# Side-chain swaps on a profilin minibinder

This site on profilin, a small actin-binding protein, poses a mixed chemical problem. Its mostly helical surface sets aspartates, histidines and asparagines beside tyrosines and aliphatic side chains, so a binder has to cover nonpolar surface without stranding polar groups away from water.

The target is: MSWQSYVDDHLIGTGHVVQGAICGVDGAIWAASAGFNVSPEEVQKIVAGFEDPSGLQAGGIYLCGEKHMFIRSDDRFVAGKKDSNGIFAWKANTCVVIGTHGENIQGNNCNTCVGNLADYLMNSGM

The starting minibinder is: GPPPRRPVYNQRTGRLLGYLTDEEYERFILPDRRFNPNLSKAEMAALMERLRRSLAEAEAAAA

Co-folded model of the target and the binder:
Amino acid sequence: MSWQSYVDDHLIGTGHVVQGAICGVDGAIWAASAGFNVSPEEVQKIVAGFEDPSGLQAGGIYLCGEKHMFIRSDDRFVAGKKDSNGIFAWKANTCVVIGTHGENIQGNNCNTCVGNLADYLMNSGM
Amino acid sequence: GPPPRRPVYNQRTGRLLGYLTDEEYERFILPDRRFNPNLSKAEMAALMERLRRSLAEAEAAAA
Repeated sequence: MSWQSYVDDHLIGTGHVVQGAICGVDGAIWAASAGFNVSPEEVQKIVAGFEDPSGLQAGGIYLCGEKHMFIRSDDRFVAGKKDSNGIFAWKANTCVVIGTHGENIQGNNCNTCVGNLADYLMNSGM
Repeated sequence: GPPPRRPVYNQRTGRLLGYLTDEEYERFILPDRRFNPNLSKAEMAALMERLRRSLAEAEAAAA
């Protein structure tokens, strides 16, 4: 199964995620849904936030150049929000899974789908 | 158990993802055909593996 099919079929295809990406912990974009133009620099700041959230707390979380308010994080998880749009990132071993939702999708459903894929990849060695 | 016969489609693209048994479909797929967002880690892994394997088997049988 390709990285792109993980994004398209097992994030977007769930019906609970509007945009999604799988990225290396070094910031490299392995796959992203069409039009989800996250940058390596944005991903690197999210990845740094798993161990030290202070940069995200002070500056917010940027995706596709859009600033999101920091909501919560831990060693595997980051959440942010801009208006009715939410973003979630979950860390596996060597990669991070990122997903977003809009006003017509419940945030907890998006978050669970993103986290479940990250757990799946981590248990498969990624 | 019974063979997987219920097709599952990517809701956004219509692409066939694979097949589930009726019991699996009721557990893994919501009435509106979205994936159940409350699957355990083990259930998520089972869903992904079942879809992958059943699709590969169906494609091999059609060749």

All structures and changes in binding here come from computation, not measurement. Every swap is made on the binder and judged against the best design so far, and it is carried forward only where I say so.

## Lysine 41 to tryptophan

Lys41, in the binder's second helix, rests against profilin's Asp119. If I had to sum up the prediction for tryptophan in a word, it'd be worse. No reliable pose emerges. A bulky ring is probably a poorer neighbour for a carboxylate than a flexible, positive chain.

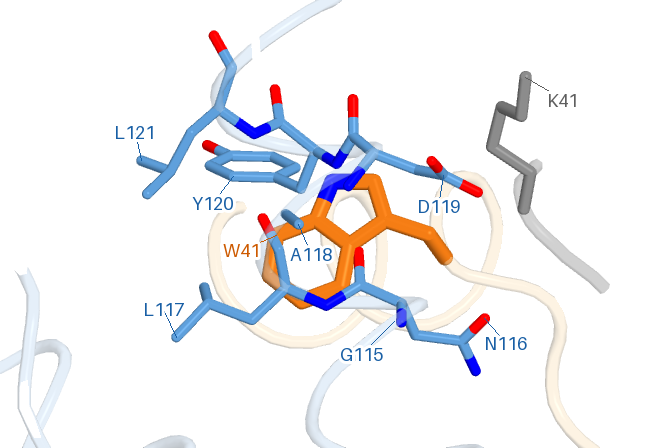
Lysine 41 (gray) to tryptophan (orange), overlaid on the earlier pose, with profilin residues including Asp119 and Tyr120 in blue. These views use one predicted model apiece and draw its polar contacts as dashes; the text counts only contacts that most of the models share.

## Methionine 48 to arginine

Further along that helix, Met48 touches profilin's Tyr6, His10, Leu117 and Tyr120. The computed verdict on arginine: strongly detrimental. The binder has no convincing placement, likely because this largely nonpolar patch cannot compensate for burying a charge.

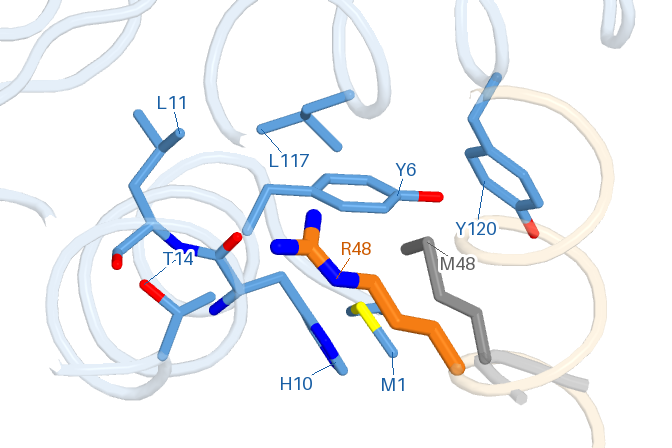
Methionine 48 to arginine, overlaid on the earlier pose, near profilin's Tyr6, His10, Leu117 and Tyr120.

## Leucine 30 to phenylalanine

Loop residue Leu30 only grazes profilin's His16. If the binder takes on phenylalanine here, its engagement is expected to be impaired. The pose becomes uncertain, and so faint a contact doesn't explain why.

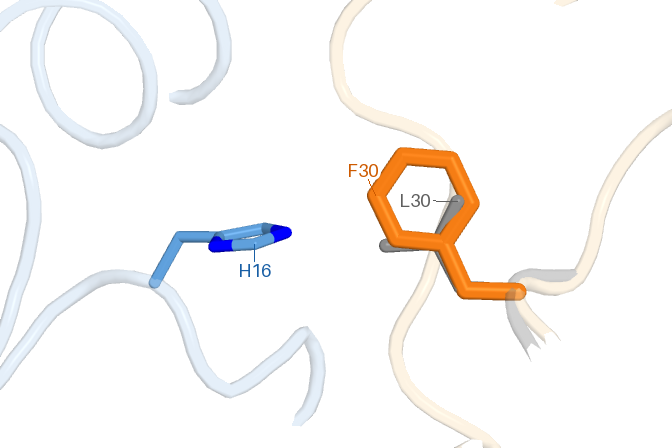
Leucine 30 to phenylalanine, with profilin's His16.

## Alanine 45 to valine

Ala45, in the second helix, sits against profilin's Tyr120. With valine, the binder is predicted to grip about the same. Val45 meets the same tyrosine, so there seems to be room for two more methyl groups but no reward. Alanine stays.

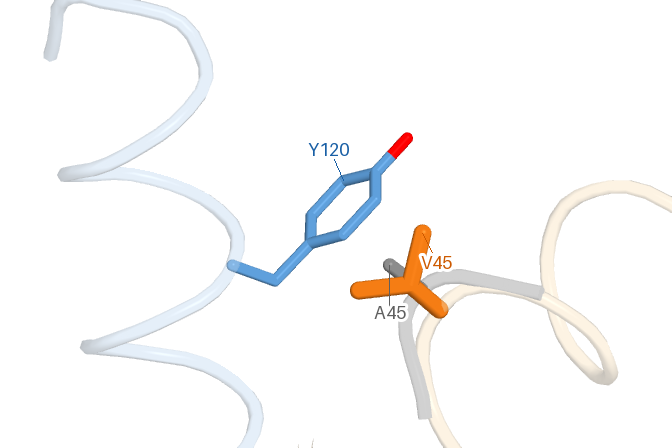
Alanine 45 to valine, beside profilin's Tyr120.

## Methionine 44 to serine

Met44, also in the second helix, leans on profilin's Asn116. What happens to predicted binding with serine is that it drops sharply. There is no dependable pose, and I suspect the short, polar side chain leaves a gap.

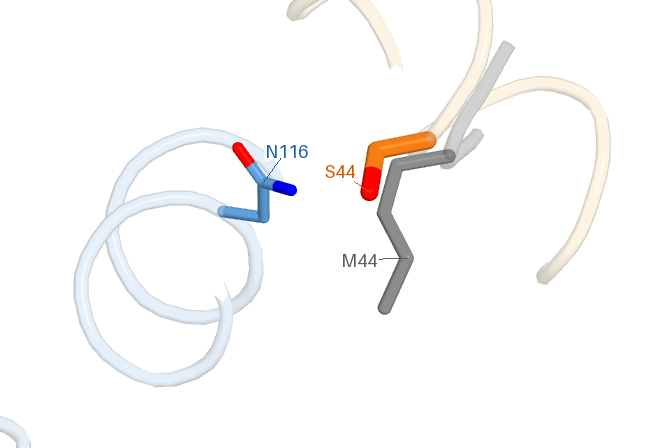
Methionine 44 to serine, with profilin's Asn116.

## Asparagine 10 to aspartate

From a loop, Asn10 hydrogen-bonds to profilin's Asp9 and the backbone of its Asp8. My summary of the prediction for aspartate: far worse. No trustworthy complex results. Aspartate lacks the amide's hydrogen-bond donor and brings negative charge toward two acids, and either could be responsible.

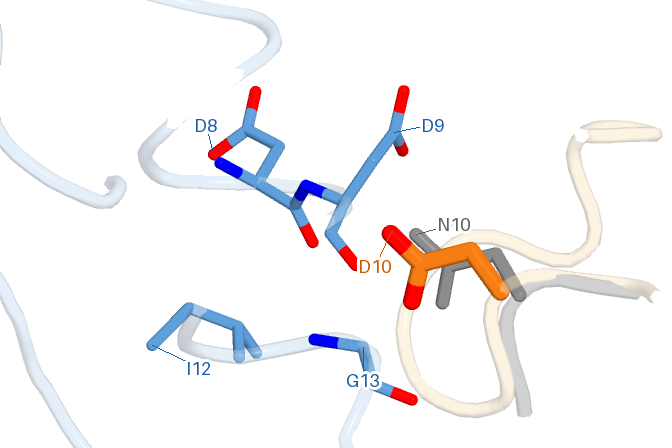
Asparagine 10 to aspartate, overlaid on the earlier pose, near profilin's Asp8 and Asp9.

## Phenylalanine 35 to threonine

Loop residue Phe35 lies against profilin's Thr14, while its backbone hydrogen-bonds to that residue's backbone and to profilin's His16. The modelled verdict on threonine: highly detrimental. The binder can't be placed with confidence. Losing the ring may remove packing that keeps those backbone bonds aligned.

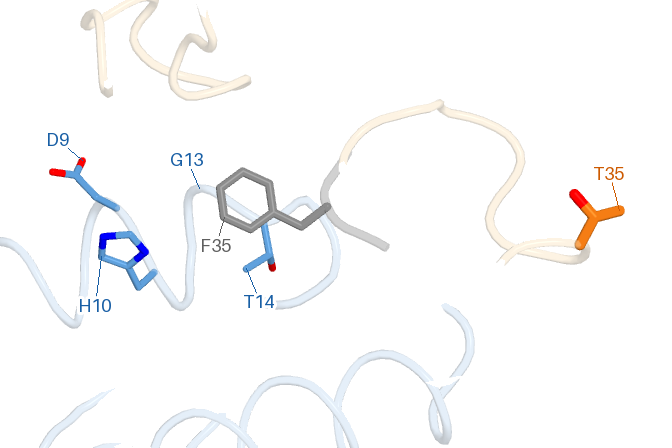
Phenylalanine 35 to threonine, overlaid on the earlier pose, near profilin's Gly13 and Thr14.

## Glutamine 11 to proline

Gln11, in a loop, just brushes profilin's Gly13, Thr14 and Gly15. If the binder takes on proline, its engagement is predicted to suffer. No clear pose comes out. Proline restricts the backbone and removes its NH, which might distort the loop carrying the binder's Asn10.

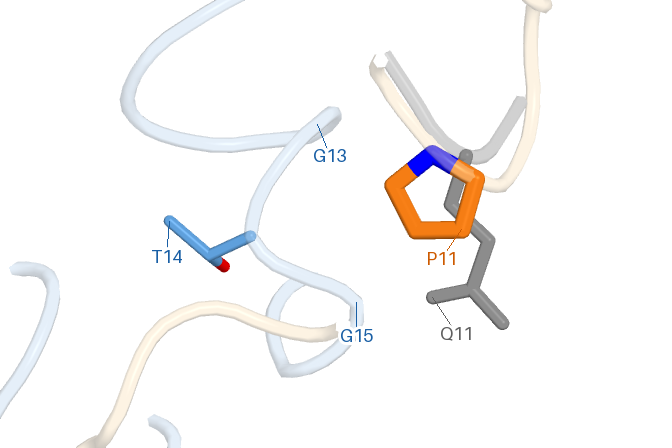
Glutamine 11 to proline, overlaid on the earlier pose, near profilin's Gly13, Thr14 and Gly15.

## Phenylalanine 35 to asparagine

This swap puts a small amide where Phe35 meets profilin's Thr14 and His16. With it, the modelled binder grips far worse. Its position is unresolved, and presumably an amide cannot replace the ring's broad nonpolar face.

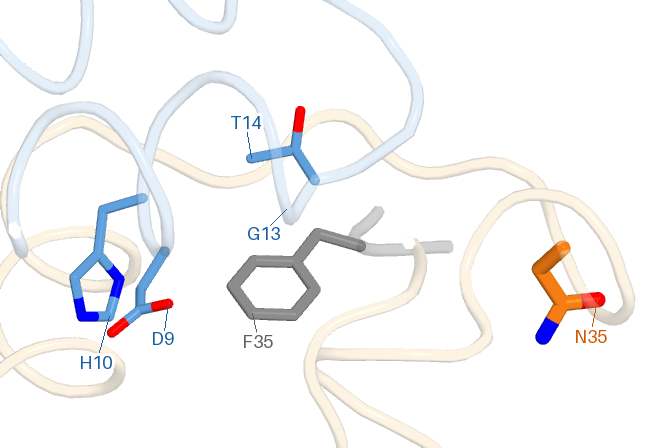
Phenylalanine 35 to asparagine, overlaid on the earlier pose, near profilin's His10 and Thr14.

## Proline 37 to alanine

Loop residue Pro37 nestles against profilin's His16 and Asn109. With alanine, predicted binding more or less stays put. Ala37 keeps both contacts, suggesting that they don't require proline's ring. The best design so far keeps proline.

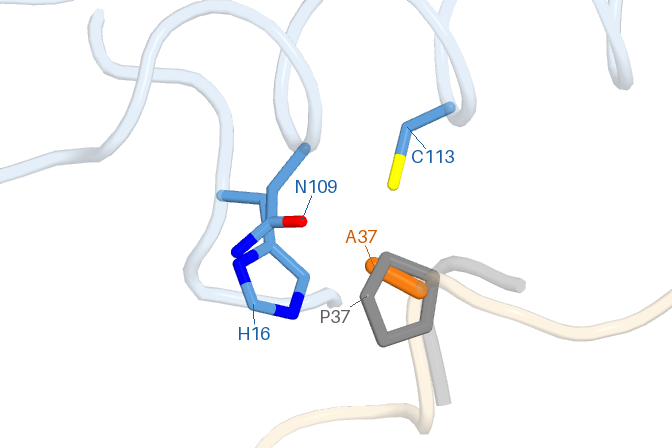
Proline 37 to alanine, beside profilin's His16 and Asn109.

## Lysine 41 to serine

Here a short hydroxyl side chain replaces the lysine lying against profilin's Asp119. In a word, the prediction is better. Ser41 hydrogen-bonds to that aspartate, and the binder's Gln11 now settles against profilin's Thr14. A compact donor plausibly suits the carboxylate, with little flexibility to lose on binding. This variant becomes the best design so far.

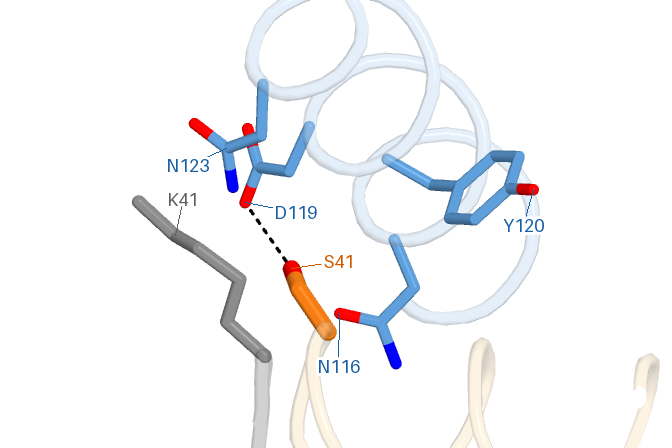
Lysine 41 to serine, with profilin's Asn116, Asp119 and Tyr120.

## Methionine 44 to lysine

In the Ser41 design, Met44 touches profilin's His10 and Asn116. The computed verdict on lysine: severely detrimental. No credible pose is found. Lysine has comparable reach, so its charge is the likelier problem.

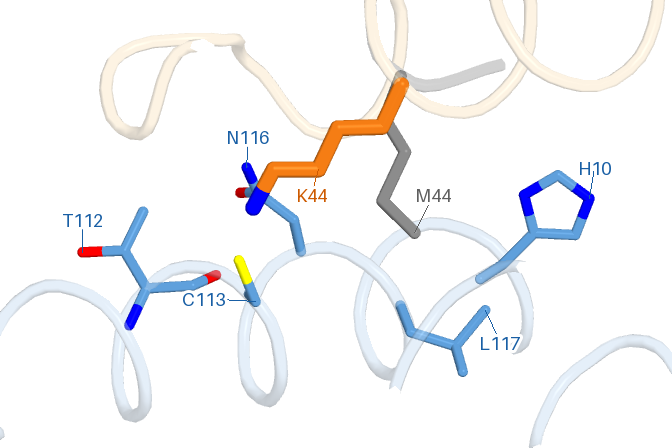
Methionine 44 to lysine, overlaid on the earlier pose, near profilin's His10, Asn116 and Leu117.

## Methionine 48 to glutamine

Met48 now rests on profilin's His10 and Tyr120. If the binder takes on glutamine, its engagement is expected to weaken. Gln48 touches both, plus profilin's Tyr6, but the pose shifts. The binder's Gln11 loses its packing against profilin's Thr14, and the binder's Arg12 loses a hydrogen bond to the target's Val18 backbone. A polar amide probably sits less comfortably here than a thioether.

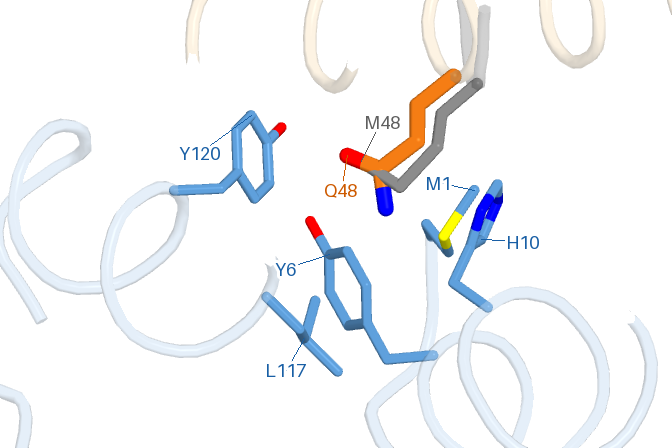
Methionine 48 to glutamine, among profilin's Tyr6, His10 and Tyr120.

## Phenylalanine 35 to histidine

This swap offers a different aromatic ring where Phe35 engages profilin's Thr14 and His16. With histidine, the binder is predicted to grip much worse. The pose is unreliable, which suggests that a smaller, more polar ring is not enough.

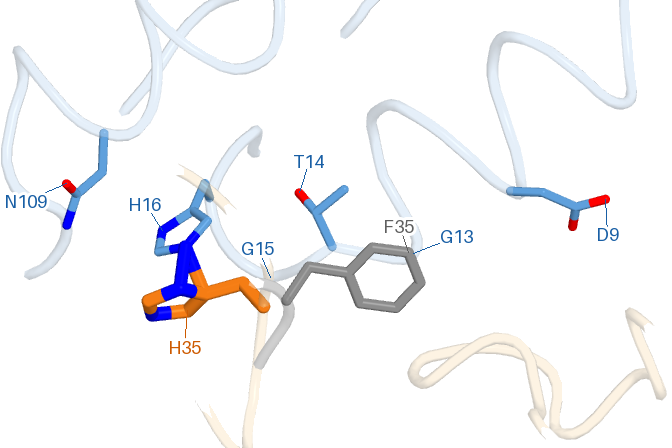
Phenylalanine 35 to histidine, with profilin's Thr14, Gly15 and His16.

## Serine 41 to proline

Ser41 hydrogen-bonds to profilin's Asp119. What happens to computed binding with proline is that it goes down. Pro41 touches profilin's Asn116 instead, and the binder's Asn10 loses its hydrogen bond to profilin's Asp9. The simplest reading is that proline has no donor to offer Asp119.

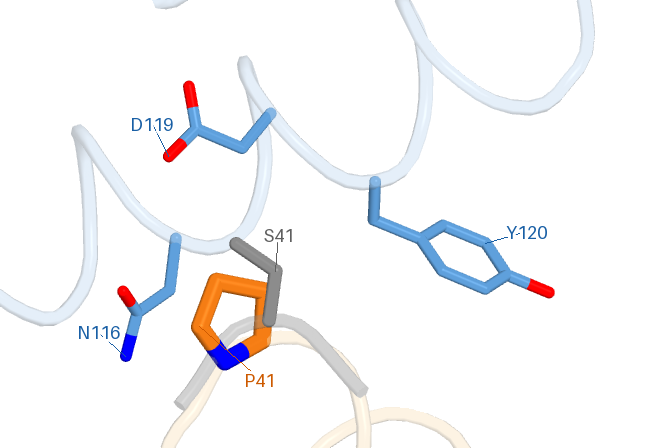
Serine 41 to proline, beside profilin's Asn116 and Asp119.

## Alanine 45 to phenylalanine

A large ring replaces the methyl group touching profilin's Tyr120. If I had to give the predicted result one word, it'd be worse. Phe45 reaches profilin's Tyr6, His10, Leu117 and Tyr120, but Leu17, on the binder's second strand, comes away from profilin's Asp9. The ring may crowd a patch that the binder's Met48 already serves, so extra local contact need not help overall.

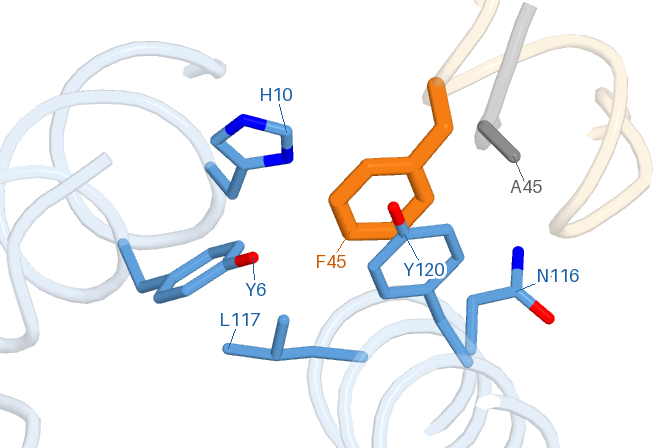
Alanine 45 to phenylalanine, among profilin's Tyr6, His10, Leu117 and Tyr120.

## Methionine 44 to phenylalanine

A ring replaces the flexible chain touching profilin's His10 and Asn116. The modelled verdict: strongly beneficial. Phe44 lies against profilin's Asn116, Leu117 and Tyr120. The binder's Arg34 gains a hydrogen bond to profilin's His16, while the binder's Gln11 gives up a backbone hydrogen bond to the target's Gly13 and contacts with its Thr14 and Gly15. Better nonpolar packing against the target helix probably outweighs those losses. This swap is kept.

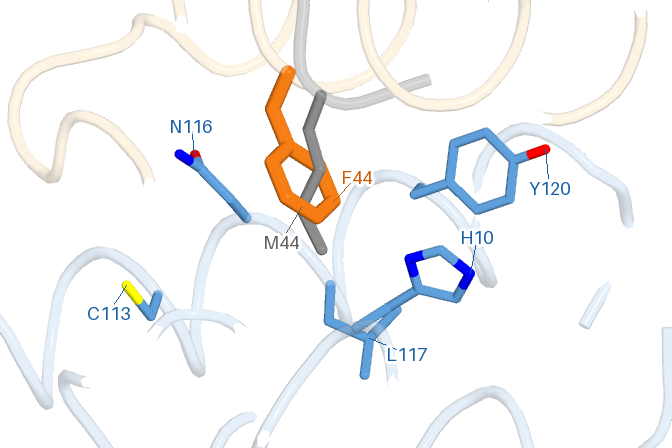
Methionine 44 to phenylalanine, beside profilin's Asn116, Leu117 and Tyr120.

## What profilin wants from a binder

The best design overall combines lysine 41 to serine with methionine 44 to phenylalanine. It is predicted to bind far better than the start, with a confidently modelled interface.

Its sequence is: GPPPRRPVYNQRTGRLLGYLTDEEYERFILPDRRFNPNLSSAEFAALMERLRRSLAEAEAAAA

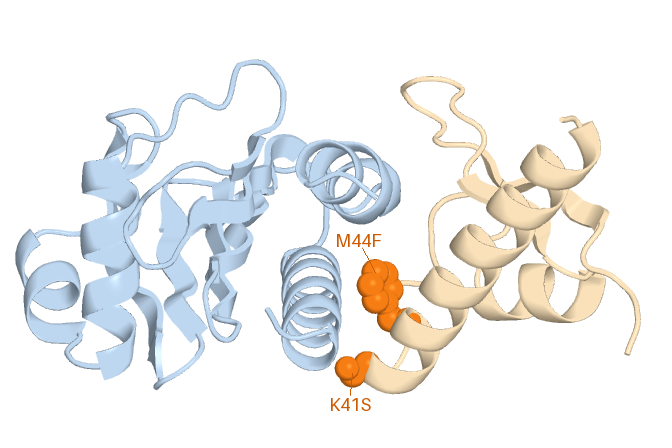
The whole final complex, with profilin pale blue, the binder pale orange and its Ser41 and Phe44 side chains as orange spheres.

On the binder's second helix, the predictions favor hydrophobic side chains facing the patch around profilin's Leu117 and Tyr120: phenylalanine at 44 and methionine at 48. Between them, position 45 does best small, as alanine or valine. At 41 they favor serine, a short hydrogen-bond donor for profilin's Asp119.

In the binder's loops, they favor asparagine at 10 for hydrogen bonds to profilin's Asp8 and Asp9, and phenylalanine at 35 against its Thr14. Binder position 37 accepts proline or alanine.

The predictions argue against polar or charged replacements at binder positions 35, 44 and 48, an acid at 10, proline at 11 or 41, and large rings at 30, 41 or 45.